# A nanobody interface on the molybdopterin synthase sulfur carrier subunit

The nanobody covers a largely hydrophobic patch of β-strands on the molybdopterin synthase sulfur carrier subunit of *Pyrenophora tritici-repentis*, together with a neighbouring loop and part of the C-terminal tail. All structures and binding effects described here are computed predictions, not experimental measurements.

Target sequence: MAPGKAPAGHFSILYFAAASTFTGKTSEHLPAPVRARHVFTMLEERYPGIGDKVLSSCAVTVNLEYVDIGEEDAEQQIEEGDEVAIIPPVSSG

Starting nanobody sequence: QLQLVESGGGLVQAGGSMRLSCAASRNILNLIVGWHRQAPGKQRELVAKIFLDLTRYADSVKGRFTISRDNTKNTVYLQMNSLKVEDTAVYYCAAFDLRYKKEYWGQGTQVTVSS

Predicted structure:
Amino acid sequence: MAPGKAPAGHFSILYFAAASTFTGKTSEHLPAPVRARHVFTMLEERYPGIGDKVLSSCAVTVNLEYVDIGEEDAEQQIEEGDEVAIIPPVSSG
Amino acid sequence: QLQLVESGGGLVQAGGSMRLSCAASRNILNLIVGWHRQAPGKQRELVAKIFLDLTRYADSVKGRFTISRDNTKNTVYLQMNSLKVEDTAVYYCAAFDLRYKKEYWGQGTQVTVSS
């Protein structure tokens, strides 16, 4: 599922599985630009507890490109119109 | 650990259509799968990619190409319509495994669009 077109100055964020459950949403629009490492801070402020409960085990993609949030100096900038996905681990069948 | 096998390439006239297939040796649920292409003398470029229901396309192919998947066959498809001579390239299937953070590539299939 894809969110509608983001308003000017915003990016789209998509929540899968436990991330969707914790936030109560499948997607939303958030202000851009923002550095990838600051997305988790933004989410923690909006959804207290999400860091420990969900984000610590998630893969993050920007426009379907894997981003390694674990690096201290992640420089990836998320721009207006970008699509961020929060993907908790899933079992392979 | 993951094999990707492309098929479906060949010669086609401009304005025509062609469908490429990428068969994976295991299920694709944790894979971001995509098509890249490389024309002679040019850098390899992303064409399209898919993860679950999410898709992205290069601007040069939007409206003409459609990426899709069939999880029961562990296969990703690229439907290419309204082909142009500029689409001539070797097309590669690539996958990124989100669990292991590893990238895998197929050997490529040639697509030649004649005028």

Numbering is sequential along each chain and follows no antibody scheme. Each round compares one replacement in the binder with the reference, the best design up to that point.

## CDR3 and CDR2 over the target's strands and loops

Round 1 makes F96H in CDR3, where the phenylalanine rests against target Y66. With this replacement, the binder is predicted to bind far less strongly, and the starting design remains the reference. No reliable pose emerges, so the histidine's contacts are unknown. A smaller, more polar ring may be a poor partner for the tyrosine.

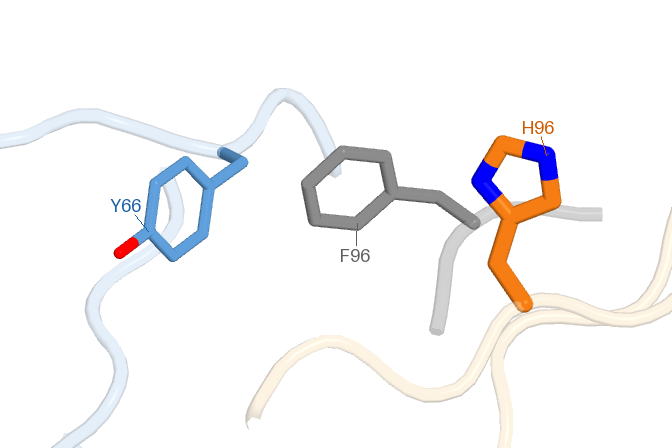
F96H beside target Y66, with the old side chain in gray, the new one in orange and the target in blue. These views use one predicted model apiece and draw its polar contacts as dashes; the text goes by what most predictions agree on, which may be fewer bonds.

Round 2 introduces R99F, replacing a CDR3 arginine that only grazes target V90 and S92. As long as R99F is included, the binder is expected to outbind the reference, and the replacement is carried forward. The phenylalanine settles against target A59, I87, P88 and P89, while binder L98 gains contact with target Y66. This nonpolar patch probably suits a hydrophobic ring better than a charged group.

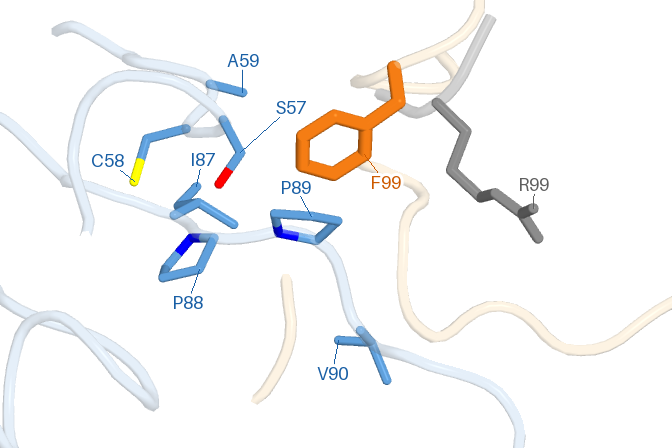
R99F with target S57 to A59 and I87 to V90.

Round 3 shortens a CDR2 leucine lying against target F16. If L52A is built into the binder, the target is predicted to find it a tighter partner, so this variant becomes the reference. Alanine still touches target F16, and binder F51 now reaches that ring too. The smaller side chain may let the loop sit closer.

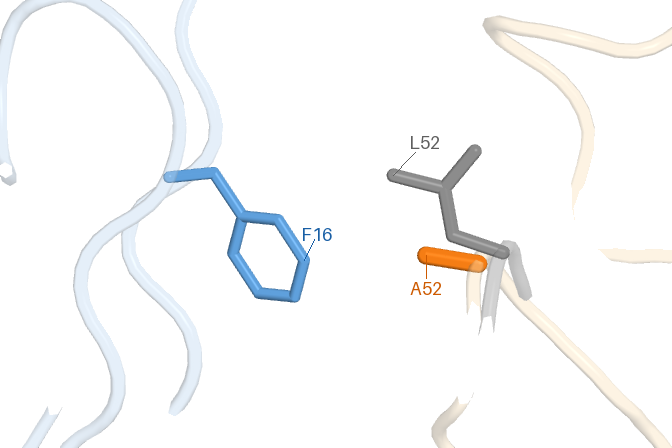
L52A beside target F16.

## CDR1, the target's tail and the periphery

Round 4 tests N30F in CDR1, where the asparagine touches target V90 and hydrogen-bonds to its backbone. Against the target, the modelled variant performs far worse than the reference and is set aside. The ring contacts target I87, P89 and V90, but the hydrogen bond disappears, and binder F99 loses target I87 and P88. The two phenylalanines may compete for one patch, at a cost that new CDR2 hydrogen bonds do not offset.

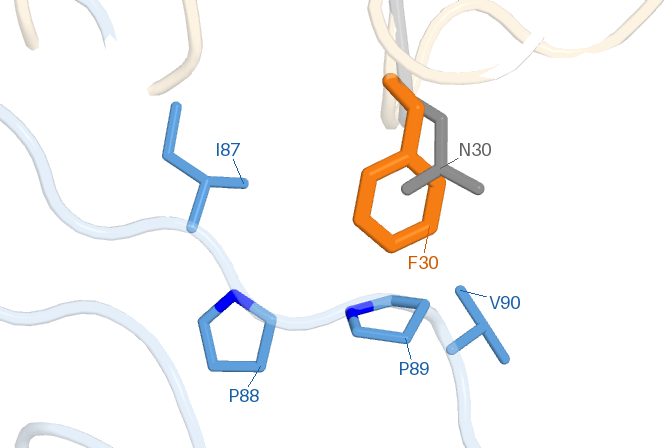
N30F with target I87, P88, P89 and V90.

Round 5 makes N30I, replacing the same asparagine at target V90 with a branched aliphatic residue. Benchmarked against the reference, this variant ranks far lower for predicted binding, and N30 stays. Isoleucine associates with target S92 instead, and binder F99 again loses target I87 and P88. Both results suggest that the asparagine's hydrogen bond holds the tail in a position that also serves CDR3.

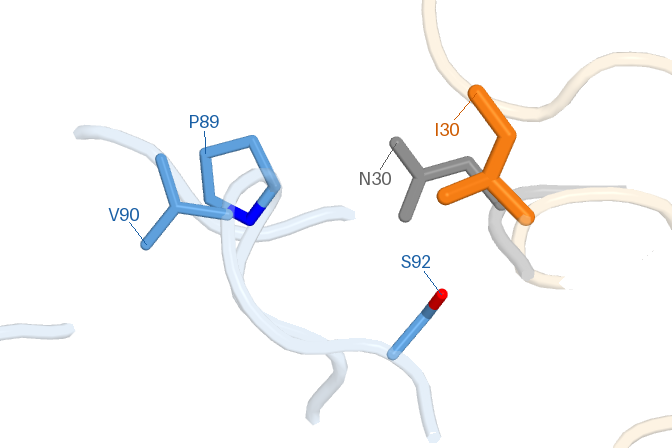
N30I with target P89, V90 and S92.

Round 6 reverses the charge of a CDR3 lysine that has no persistent target contact. Edited by K102E, the binder is expected to bind about as strongly, and the reference is unchanged. Glutamate also stays clear of the target, which probably explains the tolerance. Binder R56 gains a hydrogen bond to target N63 and a salt bridge to target E83, without evident benefit.

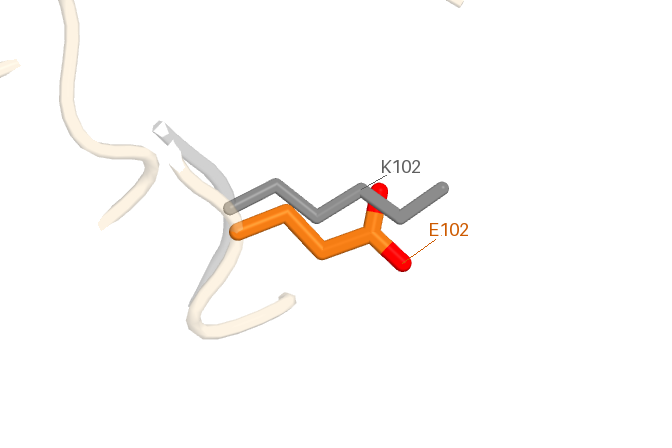
K102E, with no target residue near enough to be drawn.

Round 7 places L29H in CDR1, where the leucine leans on target V90. With L29H included, the binder is predicted to underperform the reference, so leucine is retained. Histidine still touches V90, but binder N30 no longer packs there, and binder K101 loses its hydrogen bond to target Y66. Although hydrogen bonds form elsewhere, a polar ring may suit the valine less well than leucine does.

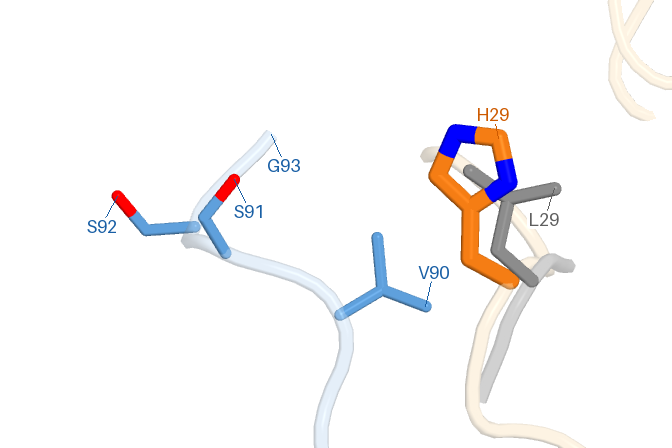
L29H with target V90, S91, S92 and G93.

## Around target F16 and I87

Round 8 removes the CDR2 ring that spans target F16 and I87. If F51A is introduced, the target is expected to find the binder an essentially unchanged partner, and the reference keeps F51. Alanine merely brushes target L64, and binder N30 and F99 lose some packing, while binder K49 and R56 gain hydrogen bonds to target N63. These changes may cancel, or the ring may contribute less than its position suggests.

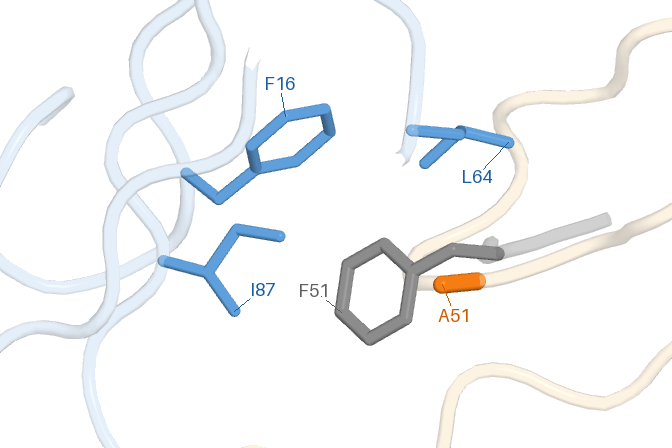
F51A with target F16, L64 and I87.

Round 9 makes D53Y in CDR2, where the aspartate scarcely reaches target M1. The variant performs slightly better than the reference in the predictions and takes its place. Tyrosine hydrogen-bonds to the backbone of target M1 and lies against M1, A2 and F16, while binder R56 bonds with target N63 and E83. The small gain could reflect either the added contacts or the removal of a negative charge.

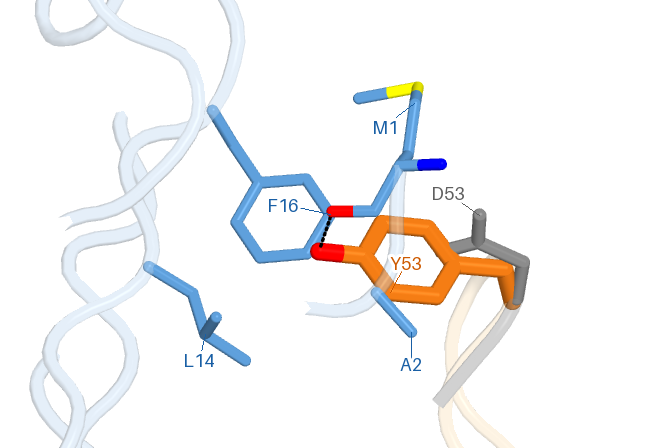
D53Y with target M1, A2, L14 and F16.

Round 10 applies F99R, restoring arginine in place of the ring that contacts target C58, A59, I87, P88 and P89. Compared with the reference, the variant ranks lower for computed binding and is not kept. Of those partners arginine retains only P89, although it adds a hydrogen bond to the backbone of target S91. Binder L98 also loses target Y66. As in round 2, nonpolar coverage seems to matter here.

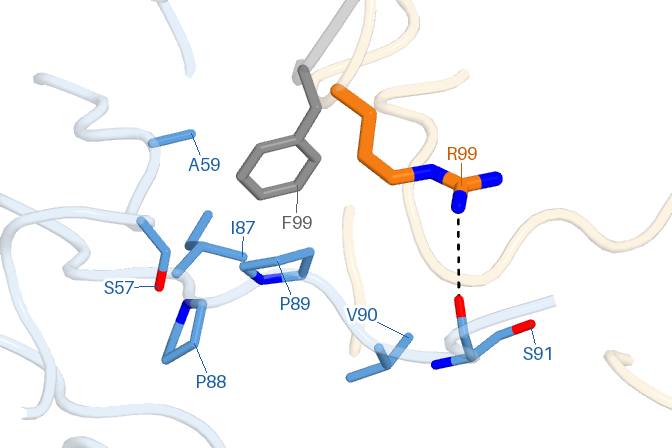
F99R with target S57, A59 and I87 to S91.

Round 11 adds a hydroxyl to that same ring, seated between target A59 and the prolines. Edited by F99Y, the binder is predicted to bind less strongly, and F99 remains. Tyrosine keeps only the contact with target P89, and the salt bridge from binder R56 to target E83 is lost. Aromaticity alone appears insufficient, perhaps because the hydroxyl is hard to accommodate in a close nonpolar site.

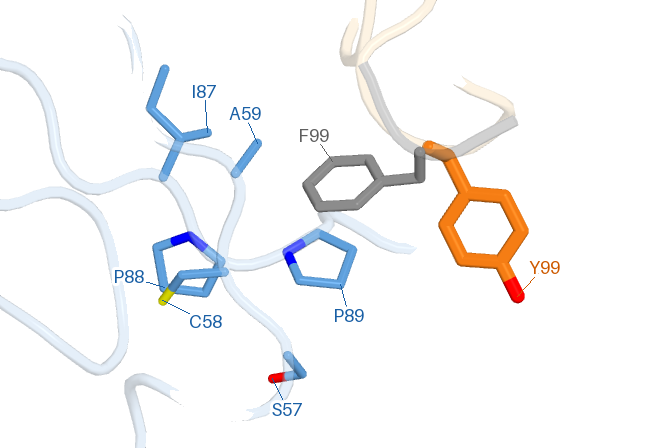
F99Y with target S57 to A59 and I87 to P89.

Round 12 tests Y53S, replacing the tyrosine that meets target M1, A2 and F16. With Y53S in place, the binder is expected to track the reference closely, and Y53 is retained. Serine makes no lasting target contact, and binder L54 loses target L14. The tyrosine's contacts therefore look dispensable, and the slight gain in round 9 may owe more to removing aspartate.

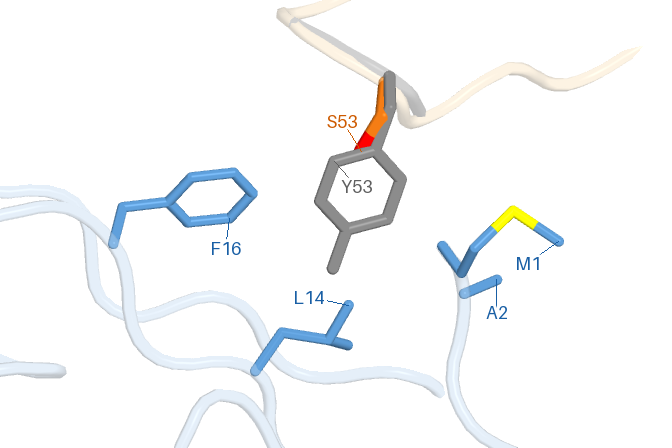
Y53S with target M1, A2, L14 and F16.

## In and beside the target loop bearing L64 and Y66

Round 13 concerns a CDR3 lysine that lies along target Y66 and hydrogen-bonds to it. If K101R is engineered in, the target is predicted to find the binder about as tight a partner, and the reference stands. Arginine keeps the packing but trades the hydrogen bond for a salt bridge with target D68, plausibly an even exchange.

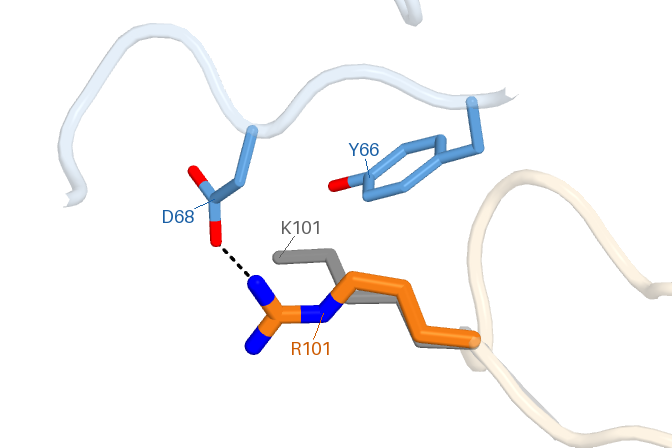
K101R with target Y66 and D68.

Round 14 makes F51M, putting a flexible chain in place of the ring against target F16 and I87. The modelled variant performs worse than the reference and is dropped. Methionine keeps target I87 and reaches L64 but loses F16. Alanine also lost F16 without a clear penalty, so the contacts do not readily explain this result.

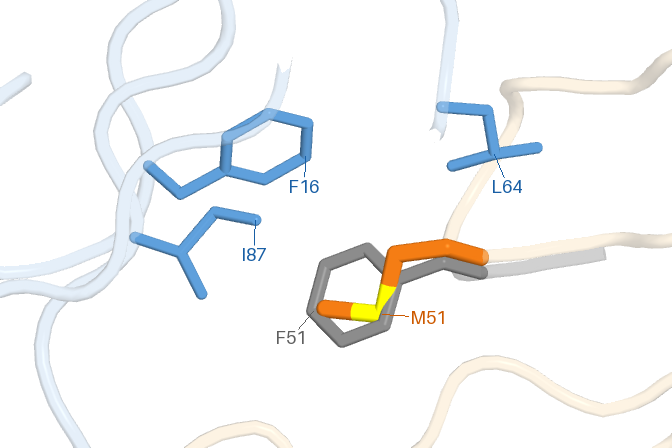
F51M with target F16, L64 and I87.

Round 15 introduces K49Y in CDR2. The lysine rests on target L64, hydrogen-bonds to its backbone and forms a salt bridge with target E65. Set against the reference, the variant ranks far lower for predicted binding, and K49 stays. No dependable pose is obtained. Tyrosine cannot form the salt bridge, and its bulky ring may fit poorly against this loop.

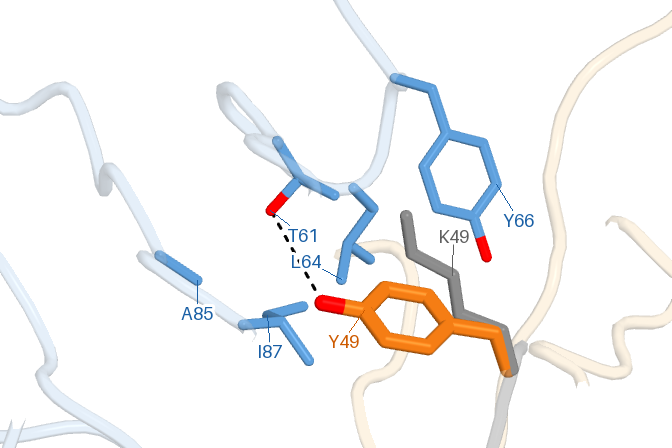
K49Y, with the old binder laid onto the new pose, near target T61, L64, Y66, A85 and I87.

## The interface as a whole

The best design carries L52A/D53Y/R99F. It is predicted to bind far better than the starting nanobody, and its interface is modelled with confidence.

Final nanobody sequence: QLQLVESGGGLVQAGGSMRLSCAASRNILNLIVGWHRQAPGKQRELVAKIFAYLTRYADSVKGRFTISRDNTKNTVYLQMNSLKVEDTAVYYCAAFDLFYKKEYWGQGTQVTVSS

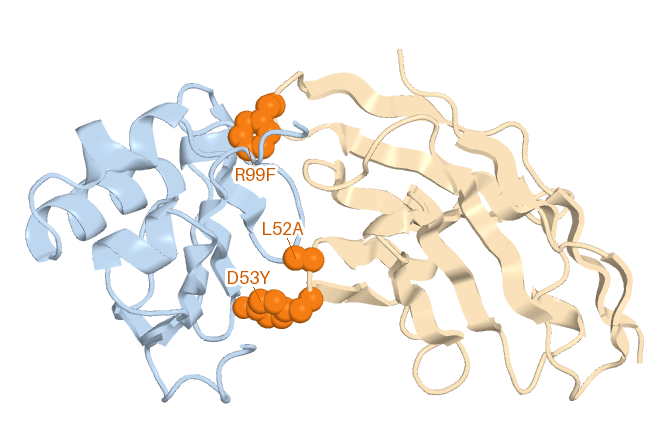
The whole final complex, with the target in pale blue, the binder in pale orange and side chains that differ from the start as orange spheres.

The predictions favor a binder with hydrophobic contacts flanked by specific polar anchors. In CDR3, they favor phenylalanine at position 96 against target Y66, and at position 99 against target A59, I87 and the prolines. The apparent anchors are binder N30, bonded to the backbone of target V90, and binder K49, paired with target L64 and E65. A small alanine at binder position 52 suits target F16, and leucine at position 29 suits target V90.

Elsewhere the binder has more freedom: position 53 accepts tyrosine or serine, 101 lysine or arginine, 102 either charge, and 51 phenylalanine or alanine. The predictions disfavor methionine at 51, histidine at 29, and arginine or tyrosine at 99. They weigh most heavily against histidine at 96, bulky hydrophobic residues at 30 and tyrosine at 49.